Substitutions in a minibinder against a Bacteroidia protein tyrosine phosphatase

The binder covered an exposed strand of this protein tyrosine phosphatase from Bacteroidia, together with the neighbouring helix and the loops beside them. All structures here were modelled, and each outcome reflects a computed assessment of the interface rather than a measured affinity.

Target sequence: MKILILCTGGNSCRSLMAETFLQQKDQTLEVFSAGINPDEQTDPMAIKVMDEIGIDIRNKKPKSFSMFEGMTVDYLITLCDGTKDKLPAVNILYNHKIHLGFSDPRKGACSEPENIEIYREIRDEIKNELDYFYNRILVREFVRS

Starting binder sequence: GRPLTFEELRALSLDEIARYYAERVRPGKRVKEAAASRPSDDVIDVAIIYEDGSFVEMEFRRPQ

The binder had 64 residues, so every higher residue number below belongs to the target. Its third strand paired with the target strand through backbone hydrogen bonds from Phe55, Glu57, Glu59 and Arg61 to target Gly101, His99, Lys97 and Asn95, respectively. Between these, binder Val56, Met58 and Phe60 packed against target Leu100, Ile98, His96 and Ile137. Binder Pro3 and the stretch from Tyr21 to Pro27 met the target helix. Each variant was compared with the reference, the best design up to that point.

Pro3Asp + Ser54Asn + Val56Lys + Glu59Lys was predicted to bind far more weakly than the starting design. The model could not place this variant reliably. Pro3 had rested on target Arg136, Ile137 and Leu138, Ser54 on Phe102 and Ser103, and Val56 on Leu100, while Glu59 had hydrogen-bonded to Tyr94. Putting charges against hydrophobic residues was plausibly costly, but no single substitution could be blamed.

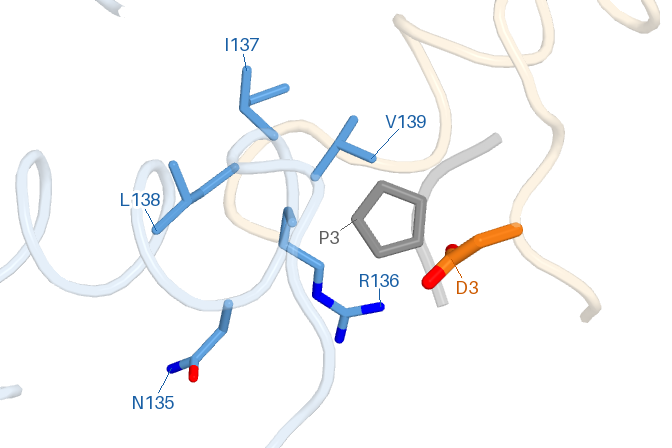
Pro3Asp near target Arg136, Ile137 and Leu138, with the variant laid onto the earlier pose, the old side chain gray, the new one orange and target residues blue. Only one of the repeated predictions is pictured each time, with dashes for its possible hydrogen bonds; the text counts only contacts that most of the models share.

Arg24Ile + Pro63Leu raised the predicted affinity and became the reference. Arg24, in the binder's second helix, had hydrogen-bonded to the backbone of target Arg136 but also placed two positive charges close together. Isoleucine kept the packing on Arg136 without that repulsion. Near the binder's C-terminus, Leu63 packed on target Asn95, where proline had made no lasting contact. Either change could have supplied the gain.

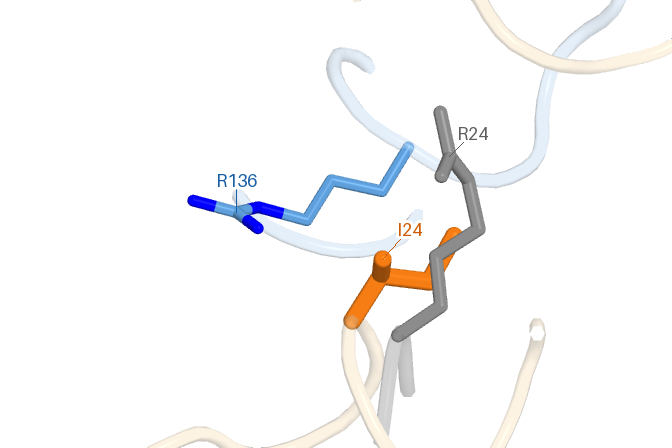
Arg24Ile beside target Arg136.

For Pro3Ile + Arg26His, predicted affinity was much lower. Ile3 left the proline's site and lay against target Arg140. His26 hydrogen-bonded to target Glu129 and packed on Tyr132, but lacked the arginine's salt bridge and its bond to the Gly101 backbone. Binder Lys29 took up a salt bridge with Glu129, apparently too little compensation, and Phe60 lost touch with target Ile98.

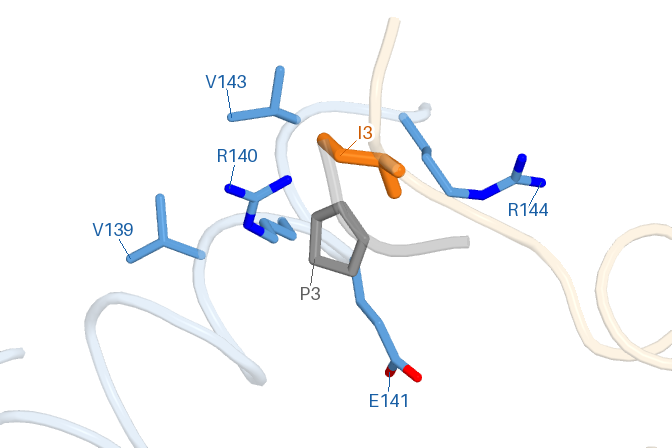
Pro3Ile near target Val139, Arg140 and Glu141, with the old binder laid onto the new pose.

Leu14Gln + Phe55Val was predicted to bind more tightly, and both substitutions were carried forward. Position 14, in the second helix, stayed clear of the target. Val55 gave up the phenylalanine's packing on target His99 and Gly101 but kept the backbone bond to Gly101, while Leu63 gained contact with target Glu141. Valine favors strand conformations and may have steadied the pairing, though the contacts did not clearly explain the gain.

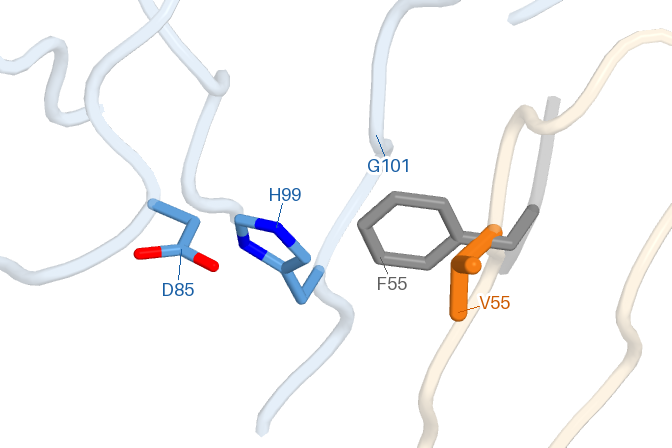
Phe55Val with target Asp85, His99 and Gly101.

With Tyr21Leu + Ser54Glu, the binder was predicted to bind much more weakly. Tyr21 had only grazed target Ile137, and leucine made no stable contact. Glu54 still packed on target Phe102 but brought a negative charge close to Glu125 and Glu129. The binder shifted, separating Pro3 from target Arg136 and Arg26 from the Gly101 backbone. Repulsion from the acidic pair was a likely contributor.

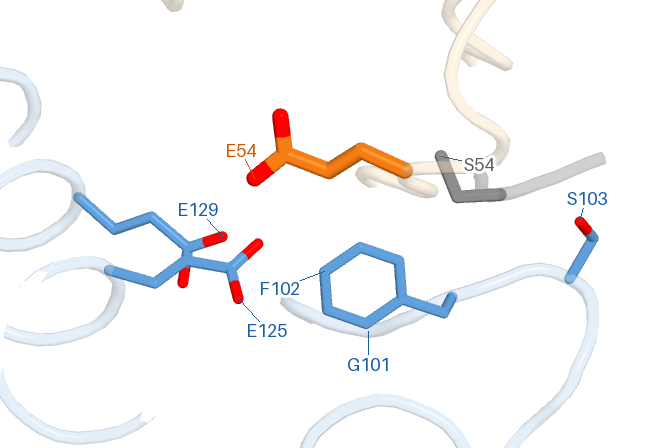
Ser54Glu near target Phe102, Ser103, Glu125 and Glu129.

Ile24Glu + Val43Glu lowered the predicted affinity. Glu24 traded the isoleucine's packing on target Arg136 for a salt bridge to it and packing on Tyr132. Position 43, in the second strand, touched the target in neither form. An exposed salt bridge may not have repaid the lost nonpolar contact, or glutamate at 43 may have unsettled the binder's own sheet.

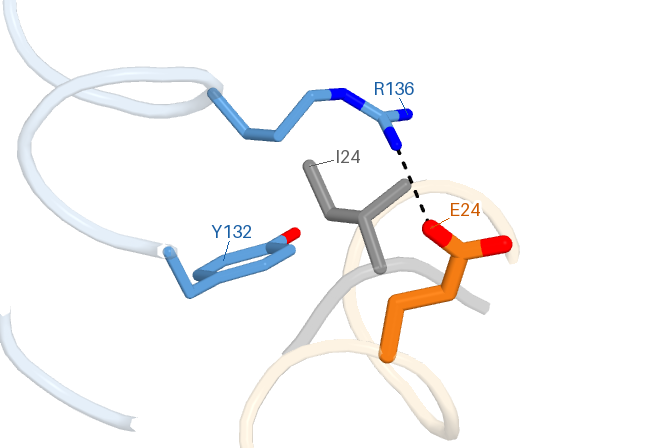
Ile24Glu beside target Tyr132 and Arg136.

Pro3Arg + Arg26Gln + Val55Ser + Glu59Arg gave a far lower predicted affinity. No dependable pose emerged, so the explanation rested on what was replaced. Arginine at 3 introduced a positive charge where proline had met target Arg136, and neutral Gln26 could not form a salt bridge with Glu129. Both strand substitutions altered residues that had paired with the target backbone, and Glu59 had also bonded to Tyr94.

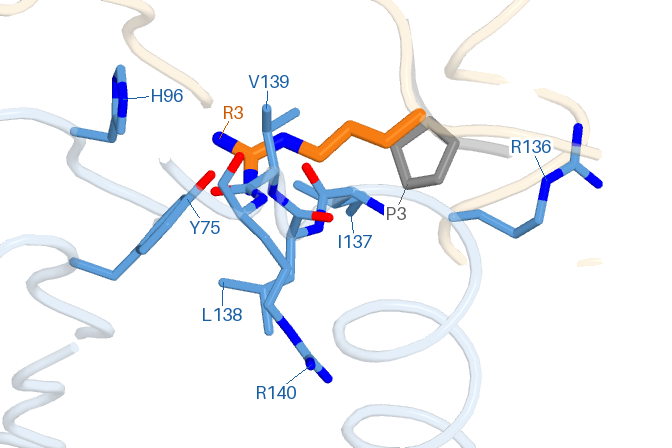
Pro3Arg near target Arg136, Ile137 and Leu138, with the variant laid onto the earlier pose.

Glu57Leu + Phe60Gln was also predicted to bind far more weakly. Its position on the target was uncertain. Glu57 had bonded to target His99 through its backbone, which leucine could in principle also do. Phe60 had spanned target His96, Ile98 and Ile137, so replacing its ring with a polar amide seemed the likelier cause.

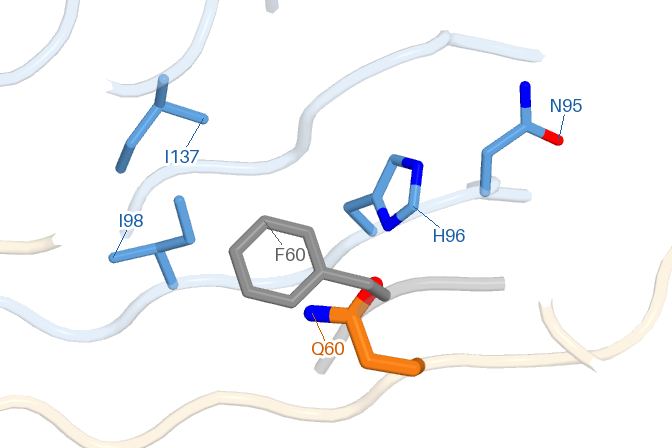
Phe60Gln with target His96, Ile98 and Ile137.

Ser54Gln + Leu63His left the predicted affinity about the same, and the reference was kept. Gln54 packed on target Phe102 and hydrogen-bonded to Glu125 and Glu129, as a neutral amide can without the repulsion glutamate would meet. However, binder Arg26 lost its links to Glu129 and Gly101, and His63 only brushed Asn95, where leucine had packed on both Asn95 and Glu141. Gains and losses may have cancelled.

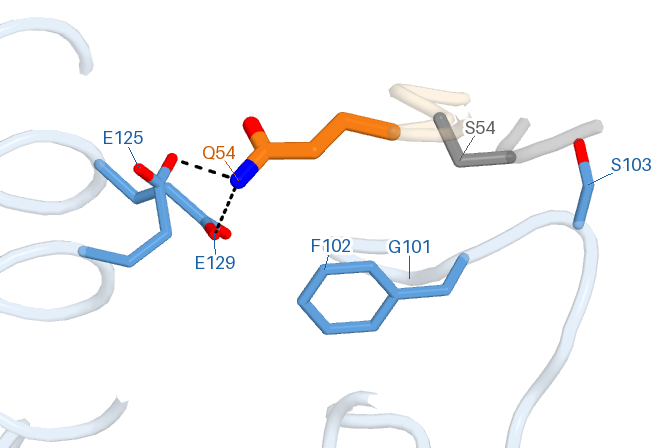
Ser54Gln near target Phe102, Glu125 and Glu129.

Under Ile24Glu + Phe60Gln, predicted affinity fell steeply. Glu24 formed salt bridges with target Arg136 and Arg140. Gln60 hydrogen-bonded to His96 but no longer packed on Ile98 or Ile137, and Pro3 came away from Arg136 and Ile137. The earlier variant containing Ile24Glu had lost less, which pointed toward the missing aromatic ring without isolating it.

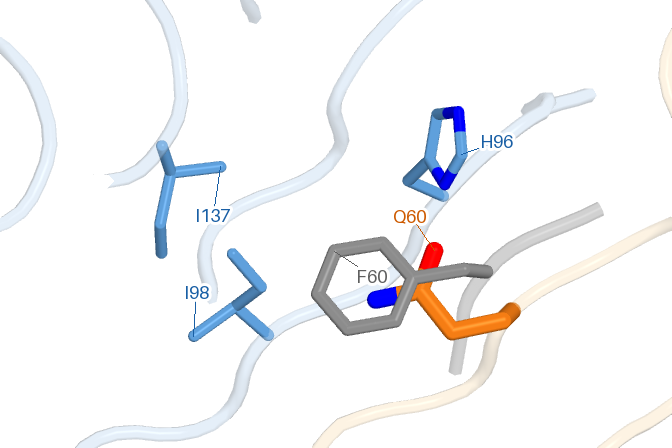
Phe60Gln beside target His96, Ile98 and Ile137.

Pro3Tyr + Arg61Met was predicted to bind much more weakly. The model found no trustworthy arrangement for the complex. Tyrosine may have been too bulky for the proline's site on target Arg136, Ile137 and Leu138, or may have loosened the binder's N-terminal loop. Arg61 had packed on target Asn95 and closed the strand pairing with backbone bonds to Asn95 and His96, so its replacement could also have mattered.

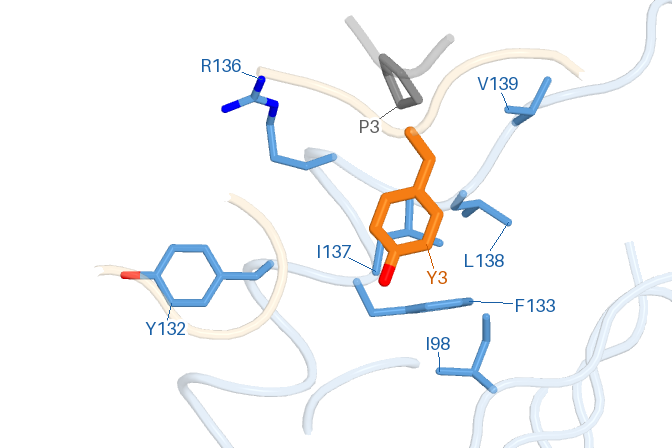
Pro3Tyr near target Tyr132, Arg136, Ile137 and Leu138, with the variant laid onto the earlier pose.

Phe60Leu + Leu63Met had a lower predicted affinity than the reference. Leu60 reached target His96 but not Ile98 or Ile137. Met63 kept the contacts with Asn95 and Glu141 and added His96, while binder Met58 picked up Ile137. The loss was milder than in the variants carrying Gln60, consistent with a smaller hydrophobic side chain partly replacing phenylalanine.

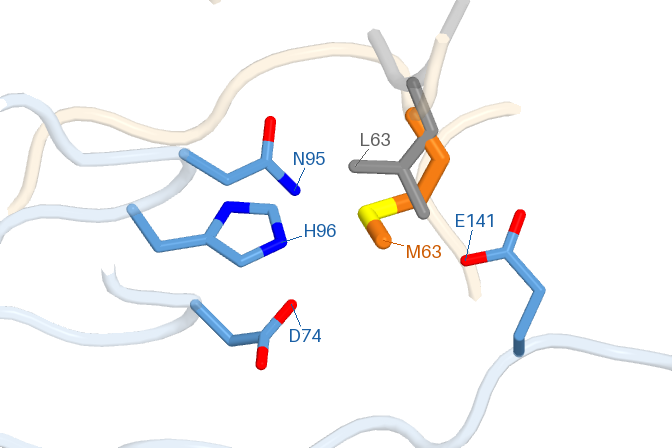
Leu63Met near target Asn95, His96 and Glu141.

Tyr21Leu + Ser54Glu + Met58Ile + Leu63Arg was predicted to bind far more weakly. Leu21 again made no contact, Glu54 again sat near target Glu125 and Glu129, and the binder again shifted. Ile58 preserved the packing on target Ile98, whereas Arg63 exchanged the leucine's contacts for glancing ones with His96, Phe142 and Ser145. The first two substitutions had already produced a large drop together, so little could be learned about the others.

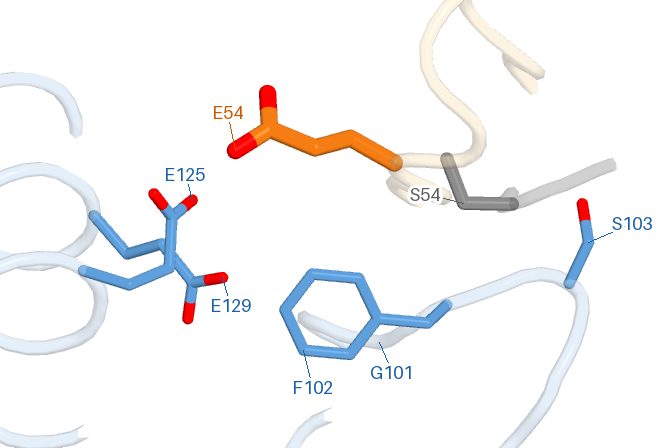
Ser54Glu with target Gly101, Phe102, Glu125 and Glu129.

Ile24Met + Arg26His + Met58Asn + Glu59Trp sharply reduced the predicted affinity. No reliable pose was obtained. The substitutions replaced the side chains that had packed on target Arg136, paired with Glu129, covered Ile98 and bonded to Tyr94, respectively. Asparagine, polar and a poor strand former, seemed ill suited to Ile98, but the effects could not be separated.

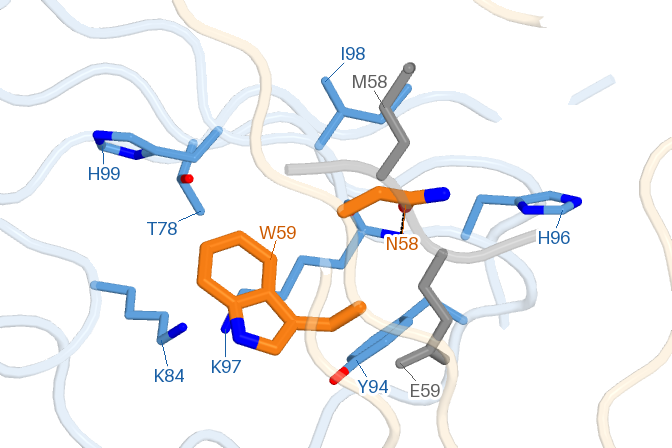
Met58Asn and Glu59Trp near target Tyr94, Lys97 and Ile98.

For Gly1Ser + Phe60Pro, predicted affinity was again far lower. The binder could not be positioned with confidence. Gly1 had made only slight contact with target Asn135 and Arg136. Proline at 60 removed the ring that covered His96, Ile98 and Ile137 and, lacking a backbone NH, probably disrupted the binder's strand as well.

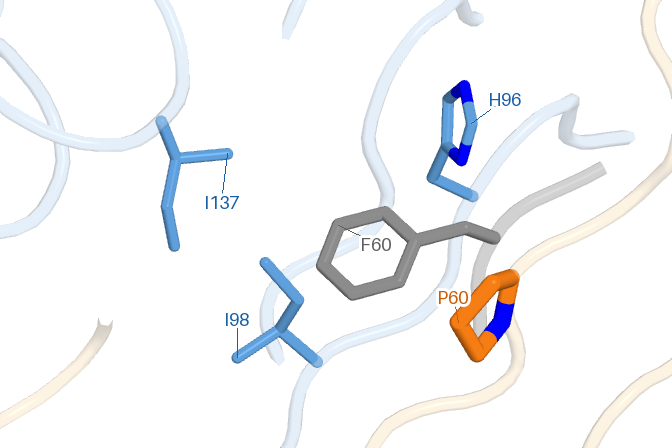
Phe60Pro with target His96, Ile98 and Ile137.

Arg10Lys + Ala35Ser + Tyr50Phe + Gly53Asn was predicted to bind more tightly and became the reference. These positions lay in the binder's first helix and its three strands, and none held a contact with the target before or after. Binder Arg26 gained packing on target Phe102, while Asp52 stopped packing on Ser103, though it formed a hydrogen bond to it. The benefit may have been indirect, and the contacts did not reveal which substitution produced it.

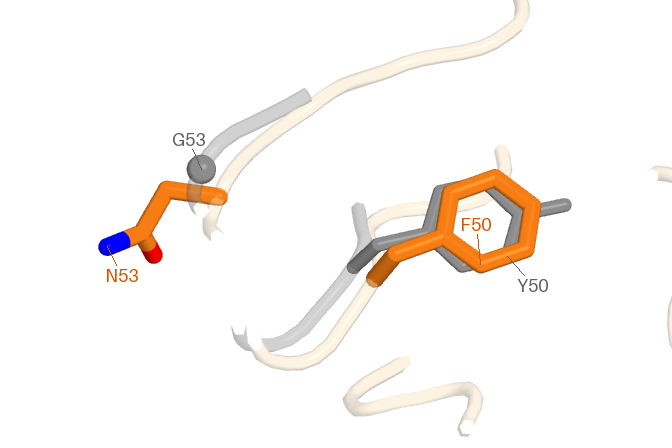
Tyr50Phe and Gly53Asn, with no target residue close enough to be drawn.

That variant was the best overall, with a confidently modelled interface and a predicted affinity far above the start. It carried Arg10Lys + Leu14Gln + Arg24Ile + Ala35Ser + Tyr50Phe + Gly53Asn + Phe55Val + Pro63Leu.

Final binder sequence: GRPLTFEELKALSQDEIARYYAEIVRPGKRVKEASASRPSDDVIDVAIIFEDNSVVEMEFRRLQ

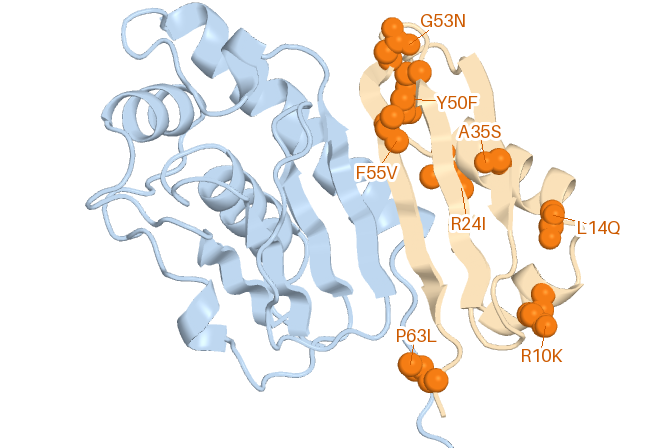
The whole final complex, with the target pale blue, the binder pale orange and side chains that differ from the start shown as orange spheres.

Taken together, the predictions favored an intact binder strand from 55 to 61, paired with the target backbone from Gly101 to Asn95. Along it they favored hydrophobic Val56 and Met58 against target Leu100 and Ile98, Glu59 bonded to Tyr94, and especially Phe60 across His96, Ile98 and Ile137. Valine sufficed at 55, and leucine at 63 suited target Asn95 and Glu141. On the helix side, they favored compact Pro3 near target Ile137, nonpolar Ile24 on Arg136, Arg26 reaching Glu129 and Phe102, and a neutral polar residue at 54. The models argued against a negative charge facing target Glu125 and Glu129, a charge at binder position 24, replacement of Pro3, and a smaller or polar residue or proline at 60. Because substitutions always came in groups, these preferences remained inferences.